# Fitting a nanobody to a Desulfitobacterium regulator

The starting design is a 121-residue nanobody that rests all three of its binding loops (CDR1, CDR2 and CDR3) against helices and loops of a putative transcriptional regulator from Desulfitobacterium. Every structure and binding outcome here is computed, and none has been checked by experiment.

Target sequence: MGVKNRLKEIRHQMFFDKKKDIAEFLGLAPANYSRYEHQHVQPSLEMALKMARKLNMKVEDIVYLEESPDE

Starting nanobody: QVQLVESGGGLVQAGGSLRLSCAASGFTSSFARMHWYRQAPGKEREWVAAIVITIGRTHYADSVKGRFTISRDNAKNTVYLQMNSLKPEDTAVYYCNVQIGLIFRGGKQYWGQGTQVTVSS

Folding the sequences together gives this model.
């Protein structure tokens, strides 16, 4: 339970074929982007807001709080 | 109400060029992807090209890469498909499609009525 991100889905829907392509677009090292995409680490609030600006999206479309209906 | 109107189809000789237009209305500054699809007689509809409206990123099917260019005119809310070096196998009805919103956020798609492109030998 915690913060998750939708970067994998966003990458595909915005036609970034490789992780390095979206990493370059976002100004990130490919290894750091890959850790976000695989959910090994989550972007900080500042990083998520920067991603939202570059992708022209709402931050809530990029990161979200994973919830359980019964938790 | 989202509406898509294609235009610019016609008859052209092989090696020629055409520019298709897809005029869009009924949606504003939201995440959207505009696509061109085509369907030749007796074939399944196939994807041709796409543009992400918000960031301008483009993508093309291998069969048209290097010959077709998708673009957008923000002032006219219109997406174009510039088709160069046309071949008889490009003959099809070309459809505009828009996908509004992220798919996992309940995104919706809409289709135009299509425009005929015929490429003669």

Residues are numbered sequentially along each chain, without an antibody numbering scheme. CDR1 lies against the target's Q13, M14 and F15. CDR2 gathers around the target's M14, F15 and F16 and extends to F25, L55 and N56. CDR3 covers the helix carrying the target's E9, I10 and Q13, along with nearby R6, M57 and D61. Each step makes one or two replacements in the baseline, meaning the best design so far.

## CDR2 and CDR1 around the target's M14 and F15

Step 1 changes I to V at position 55 and L to P at position 102. The binder's I55 sits among the target's M14, F16, F25 and L55, while L102 meets the target's I10, M57 and D61. The variant's predicted engagement with the target remains about steady, and the starting design stays the baseline. V55 loses the target's L55 and P102 loses I10, but the binder's R57 gains a salt bridge to the target's D21, and its F104 and R105 settle against D61. These gains may offset the lost packing.

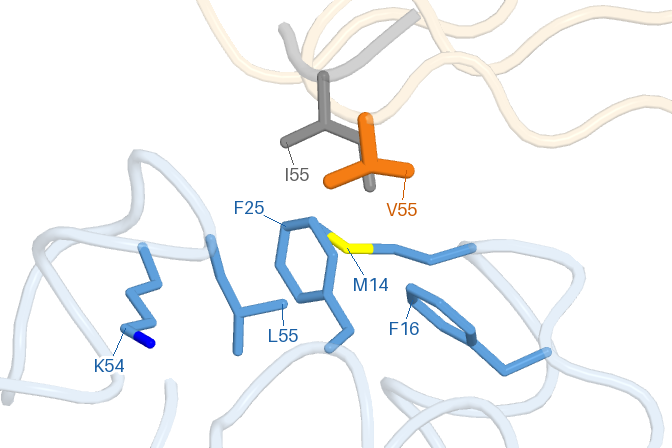
I to V at position 55 near the target's M14, F16, F25 and L55, with the old side chain gray, the new one orange and target residues blue. Only one of the repeated predictions is pictured each time, with dashes for its possible hydrogen bonds; the text counts only contacts that most of the models share.

Step 2 changes V to L at position 52, where valine rests against the target's M14 and F15. Modelled engagement of the target wanes, so valine stays. The variant cannot be placed reliably, leaving its contacts unknown. One possibility is that the longer leucine crowds a spot that valine already fills.

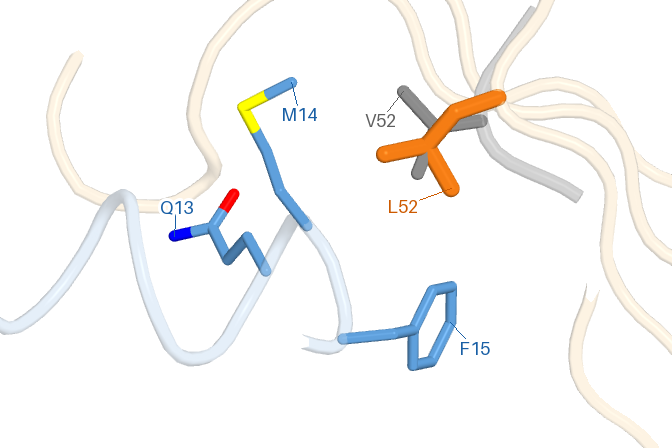
V to L at position 52, beside the target's Q13, M14 and F15.

Step 3 changes I to W at position 55, within the hydrophobic cluster of the target's M14, F16, F25 and L55. Modeling suggests that the binder loses affinity, and the replacement is dropped. No dependable arrangement emerges, but tryptophan's broad, rigid rings may simply be too large for this patch.

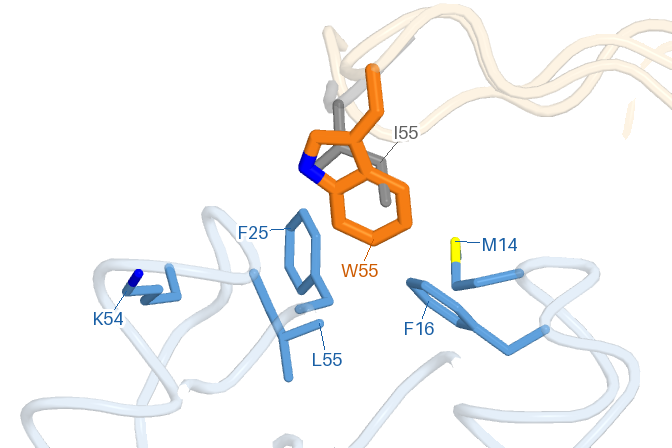
I to W at position 55, among the target's M14, F16, F25 and L55.

Step 4 changes F to L at position 31, a CDR1 residue touching the target's Q13 and M14. The replacement is expected to leave the binder holding on about as tightly, and it is not adopted. L31 keeps M14 and trades Q13 for the target's M57, while the binder's L102 picks up Q13. An aromatic ring seems dispensable here if another hydrophobic group covers M14.

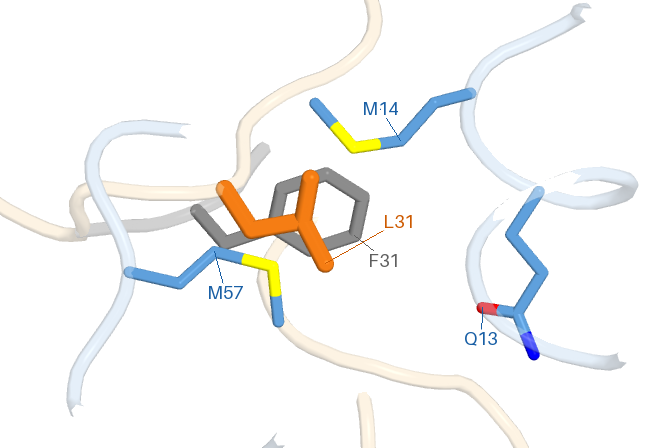
F to L at position 31, with the target's Q13, M14 and M57.

Step 5 changes R to G at position 57 and L to D at position 102. The binder's R57 hydrogen bonds to the backbone of the target's F15 and leans on F16, while L102 touches the target's I10, M57 and D61. The variant's predicted engagement fades, and both replacements are discarded. Its placement is uncertain. Glycine removes the bonding side chain, and aspartate brings negative charge to a greasy site beside another acid, so either could be responsible.

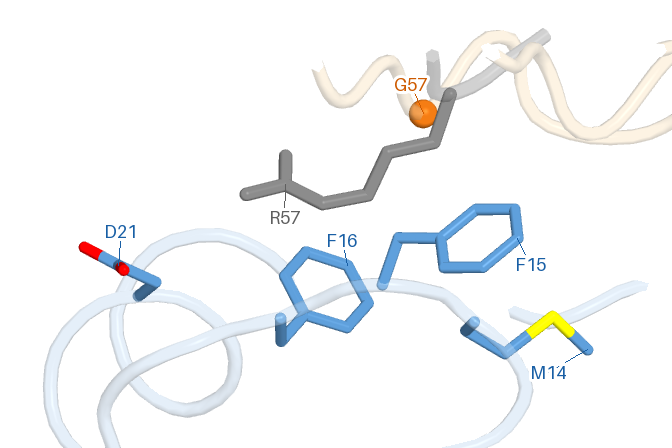
R to G at position 57, near the target's F15, F16 and D21.

Step 6 changes R to K at position 57, again replacing the arginine that bonds to the target's F15 backbone. Computed engagement persists essentially unchanged, so the baseline keeps arginine. K57 lacks the hydrogen bond but lies along the target's F15 and F16. That bond appears optional when a long, positively charged side chain still covers these residues.

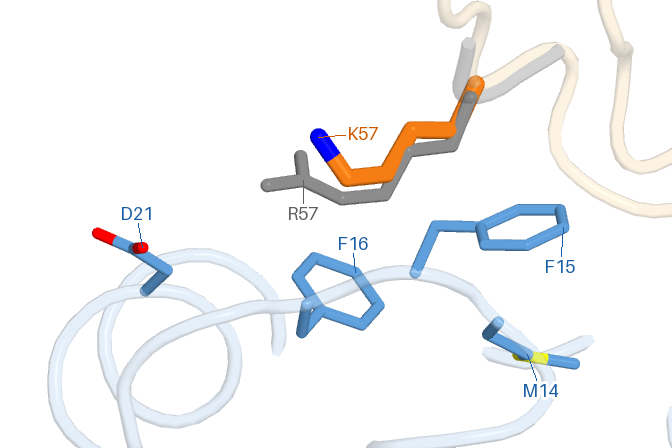
R to K at position 57, near the target's F15, F16 and D21.

Step 7 changes R to V at position 57 and H to W at position 59. Both original residues contact the target's F15, and arginine also reaches F16. Modeling suggests a loss of affinity, and the pair is set aside. There is no trustworthy structure to explain it. Valine may be too short, or tryptophan too bulky, for the space around F15.

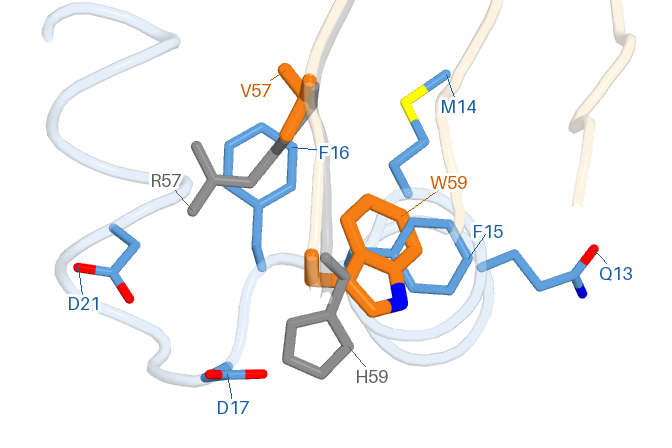
R to V at position 57 and H to W at position 59, laid onto the earlier design's pose beside the target's F15, F16 and D17.

## CDR3 and the target's N56–M57 loop

Step 8 changes L to A at position 102 and R to E at position 105. L102 contacts the target's I10, M57 and D61, while R105 forms a salt bridge with D61 close to the target's similarly charged R6. The pair is predicted to leave binding about as tight, and the baseline stands. Neither new residue holds a lasting contact. The binder's I103 gains the target's I10 but loses its backbone hydrogen bond to Q13. Relief of the repulsion from R6 might compensate, though the contacts do not fully explain this tolerance.

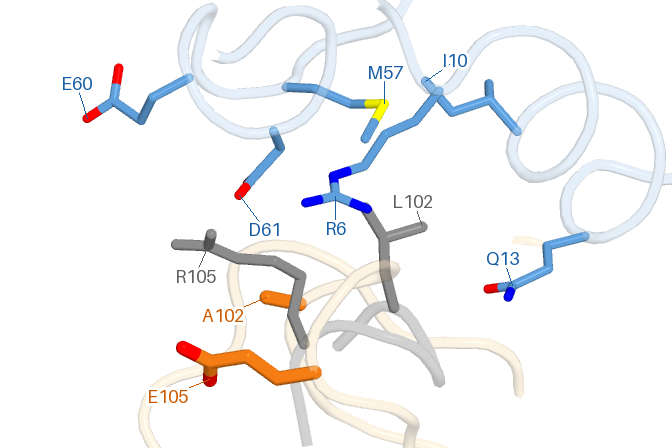
L to A at position 102 and R to E at position 105, with the target's R6, I10, M57 and D61.

Step 9 changes L to F at position 102, the leucine lying against the target's I10, M57 and D61. The variant's predicted engagement intensifies, and it becomes the baseline. F102 gives up D61 and spans the target's I10, Q13, M14 and M57, so the larger ring probably fills this mostly hydrophobic surface more completely. Elsewhere in the binder, T54 gains a backbone hydrogen bond to the target's N56, F104 reaches I10, and R105 bonds to the backbone of E60.

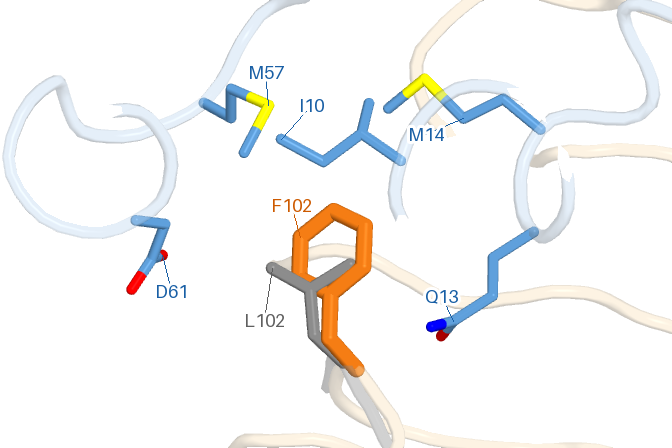
L to F at position 102, with the target's I10, Q13, M14 and M57.

Step 10 changes T to S at position 54, where threonine nestles against the target's N56 and makes a backbone hydrogen bond to it. Modelled engagement wanes, so the baseline is unchanged. S54 still touches N56, but the bond is gone, and the binder's R105 is no longer close to the target's R6. In this setting, threonine's extra methyl group may help hold the loop in a shape that allows the bond.

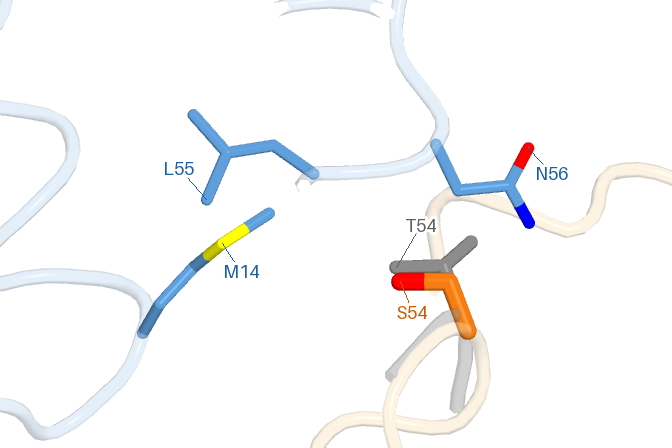
T to S at position 54, beside the target's M14, L55 and N56.

Step 11 changes F to W at position 102 and Q to H at position 109. F102 covers the target's I10, Q13, M14 and M57, whereas Q109 has no consistent partner on the target. Modeling suggests that the binder gains affinity, and both replacements are carried forward. W102 keeps phenylalanine's contacts and adds the target's D61, while H109 stays out of the interface. The larger ring system is the plausible explanation, although this step does not separate the two replacements.

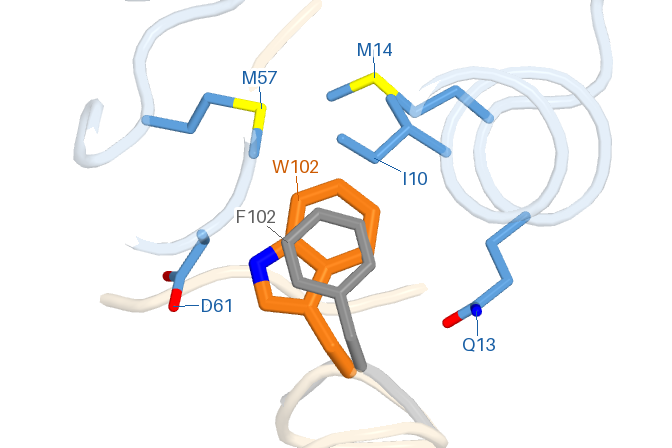
F to W at position 102, with the target's I10, Q13, M14, M57 and D61.

Step 12 changes R to I at position 33 and T to S at position 54. In this baseline, R33 rests on the target's F15, and T54 only grazes the target's M14 and N56. The pair is expected to leave the binder gripping more tightly, and it enters the baseline. I33 keeps F15, the binder's R57 now leans on F15 too, and S54 both touches N56 and makes a backbone hydrogen bond to it. The binder's F31 loses the target's Q13. Serine alone is unfavorable in step 10, so either its effect depends on its surroundings or the nonpolar isoleucine beside F15 outweighs its cost.

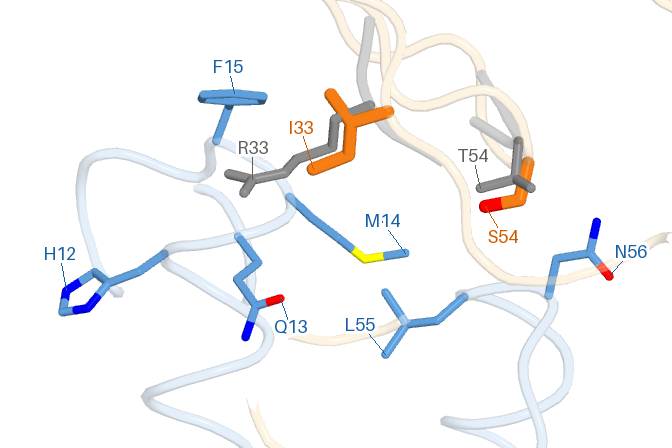
R to I at position 33 and T to S at position 54, with the target's Q13, M14, F15 and N56.

## The target's Q13 and the hydrophobic patches nearby

Step 13 changes I to V at position 103, which lies against the target's Q13 and hydrogen bonds to it through the backbone. The variant's predicted engagement remains steady, and isoleucine is retained. V103 preserves both interactions, which suggests that isoleucine's extra carbon contributes little.

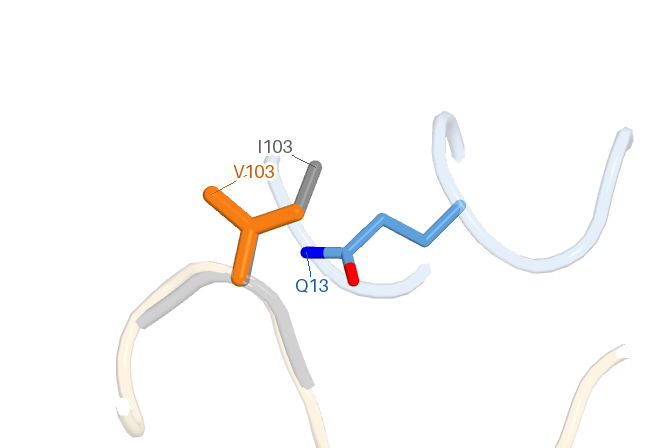
I to V at position 103, beside the target's Q13.

Step 14 changes I to V at position 55 and R to F at position 105. I55 contacts the target's M14, F16, F25 and L55. R105, near the target's R6, bonds to the E60 backbone and pairs with D61. Computed engagement wanes sharply, and neither replacement is kept. V55 loses F16, while F105 rests against R6 and D61 without arginine's polar bonds. The binder's W102 and F104 also lose their packing against D61, as R57 does against F15. Both positions tolerate change in earlier pairings, so the cost may come from loosening two loops in this way, or from phenylalanine in particular.

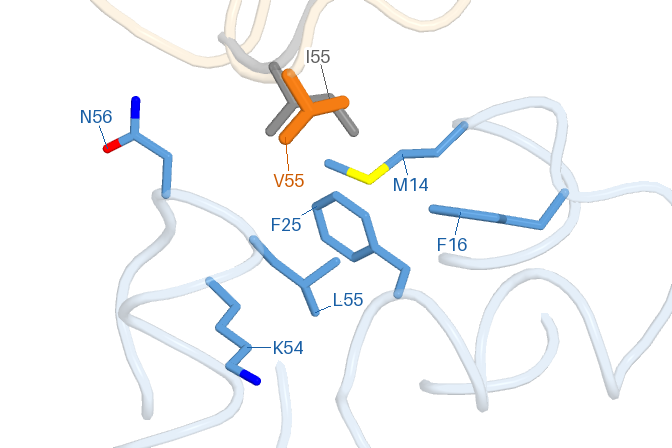
I to V at position 55, among the target's M14, F16, F25 and L55.

Step 15 changes Q to E at position 99, where the binder's glutamine only brushes the target's Q13. Modeling suggests a gain in affinity, making this the new baseline. E99 hydrogen bonds to Q13, as does the backbone of the binder's G101, and the binder's F31 and I33 close in on the same residue. A carboxylate is a strong hydrogen bond acceptor, and it may hold the Q13 amide where both CDR1 and CDR3 can reach it.

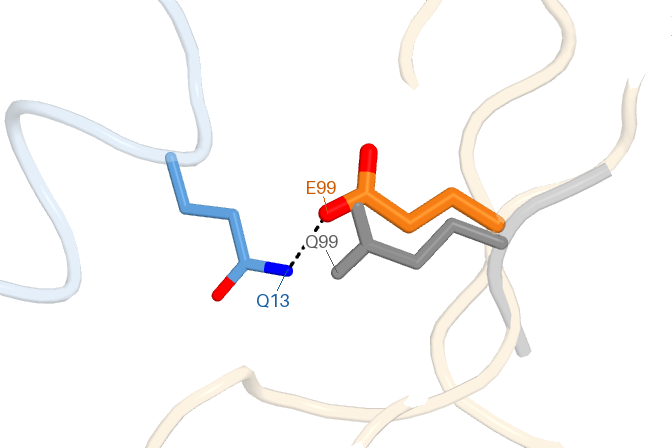
Q to E at position 99, beside the target's Q13.

Step 16 changes S to G at position 54 and E to H at position 99. S54 touches the target's N56 and makes a backbone bond to it, while E99 bonds to the target's Q13. The pair is predicted to leave binding far less tight and is rejected. Both hydrogen bonds vanish, and each new residue merely skims its partner. Glycine may make CDR2 too flexible, and histidine may lack glutamate's bonding geometry, but their shares of the loss are unknown.

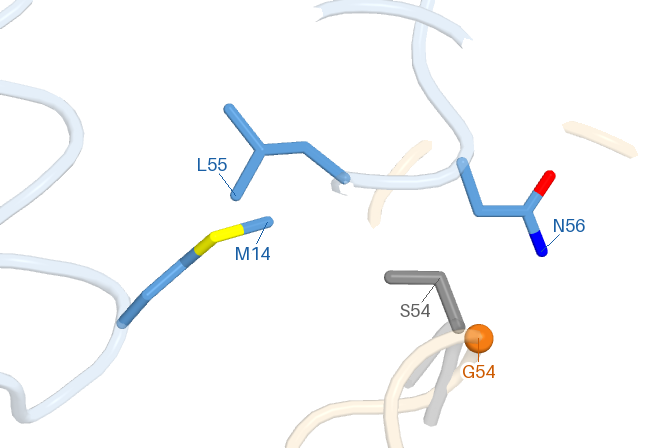
S to G at position 54, beside the target's M14, L55 and N56.

Step 17 changes E to Q at position 99 and W to D at position 102. E99 bonds to the target's Q13, and W102 covers the target's I10, Q13, M14, M57 and D61, with a hydrogen bond to D61 as well. The variant's predicted engagement fades steeply, so the baseline holds. Neither new residue stays in touch with the target. The binder's I33 loses its contact with Q13, and G101 and S54 lose their backbone bonds to the target. Aspartate probably suits the hydrophobic surface poorly, though undoing the favorable glutamate is likely to cost something too.

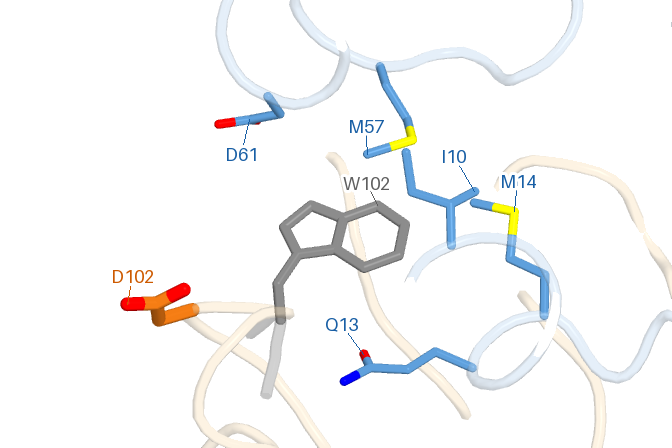
W to D at position 102, with the target's I10, Q13, M14, M57 and D61.

Step 18 changes I to V at position 103, now with E99 in place. Isoleucine still touches the target's Q13 and bonds to it through the backbone. Modelled engagement persists about unchanged, and isoleucine stays. Valine again keeps both interactions, as expected of a bond that does not use the side chain.

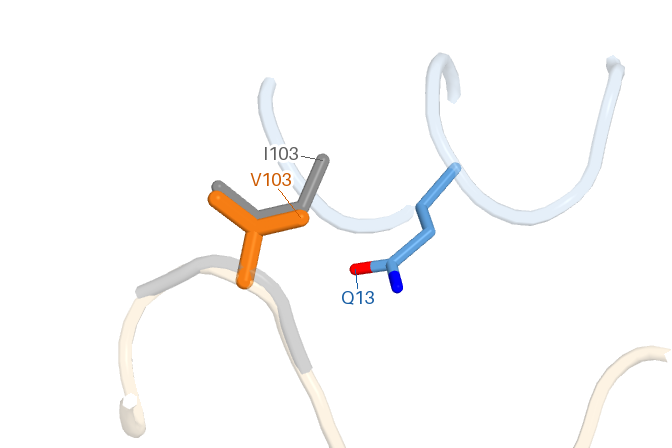
I to V at position 103, next to the target's Q13.

Step 19 changes I to A at position 55, the isoleucine set among the target's M14, F16, F25 and L55. Modeling suggests a large loss of affinity, and the replacement is dropped. A55 makes only glancing contact with M14. The binder's S54 lets go of the target's N56, and its R57 stops leaning on F15, although it gains a bond to the M14 backbone. Isoleucine appears both to fill the cluster and to position the rest of CDR2.

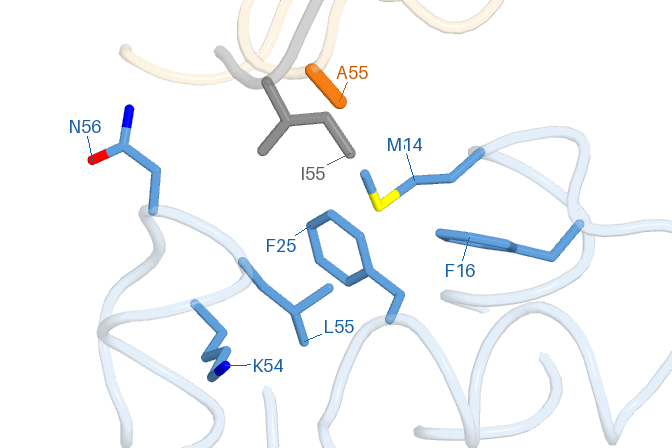
I to A at position 55, with the target's M14, F16, F25, L55 and N56.

## The whole interface

The best design is the baseline set in step 15, which is predicted to bind far better than the start and has a confidently modelled interface. It carries R to I at position 33, T to S at position 54, Q to E at position 99, L to W at position 102 and Q to H at position 109.

Final nanobody: QVQLVESGGGLVQAGGSLRLSCAASGFTSSFAIMHWYRQAPGKEREWVAAIVISIGRTHYADSVKGRFTISRDNAKNTVYLQMNSLKPEDTAVYYCNVEIGWIFRGGKHYWGQGTQVTVSS

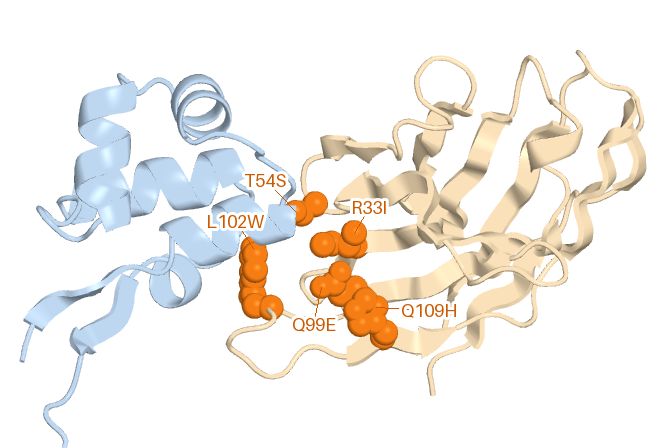
The final complex, with the target pale blue, the binder pale orange and the side chains that differ from the start as orange spheres.

The predictions favor a binder with two hydrophobic anchors. One is isoleucine at position 55, set into the target's M14, F16, F25 and L55. The other is a large aromatic at position 102, spread over the target's I10, Q13, M14 and M57. They also favor surrounding the target's Q13 with hydrogen bonds, from glutamate at position 99 and the backbone at positions 101 and 103.

Around these, the favored binder covers the target's F15 with I33, A50, V52, H59 and a long arginine or lysine at position 57. Position 54 is best as a small hydroxyl residue that preserves the backbone bond to the target's N56, with the choice of serine or threonine apparently depending on context. Arginine at position 105 pairs with the target's D61 but is not always essential, and positions 31 and 103 accept somewhat smaller hydrophobic residues.

The predictions argue against alanine or tryptophan at position 55 and leucine at position 52. With less certainty, because these appear only in pairs, they also disfavor aspartate at position 102, glycine at 54, glycine or valine at 57, tryptophan at 59, histidine at 99 and phenylalanine at 105.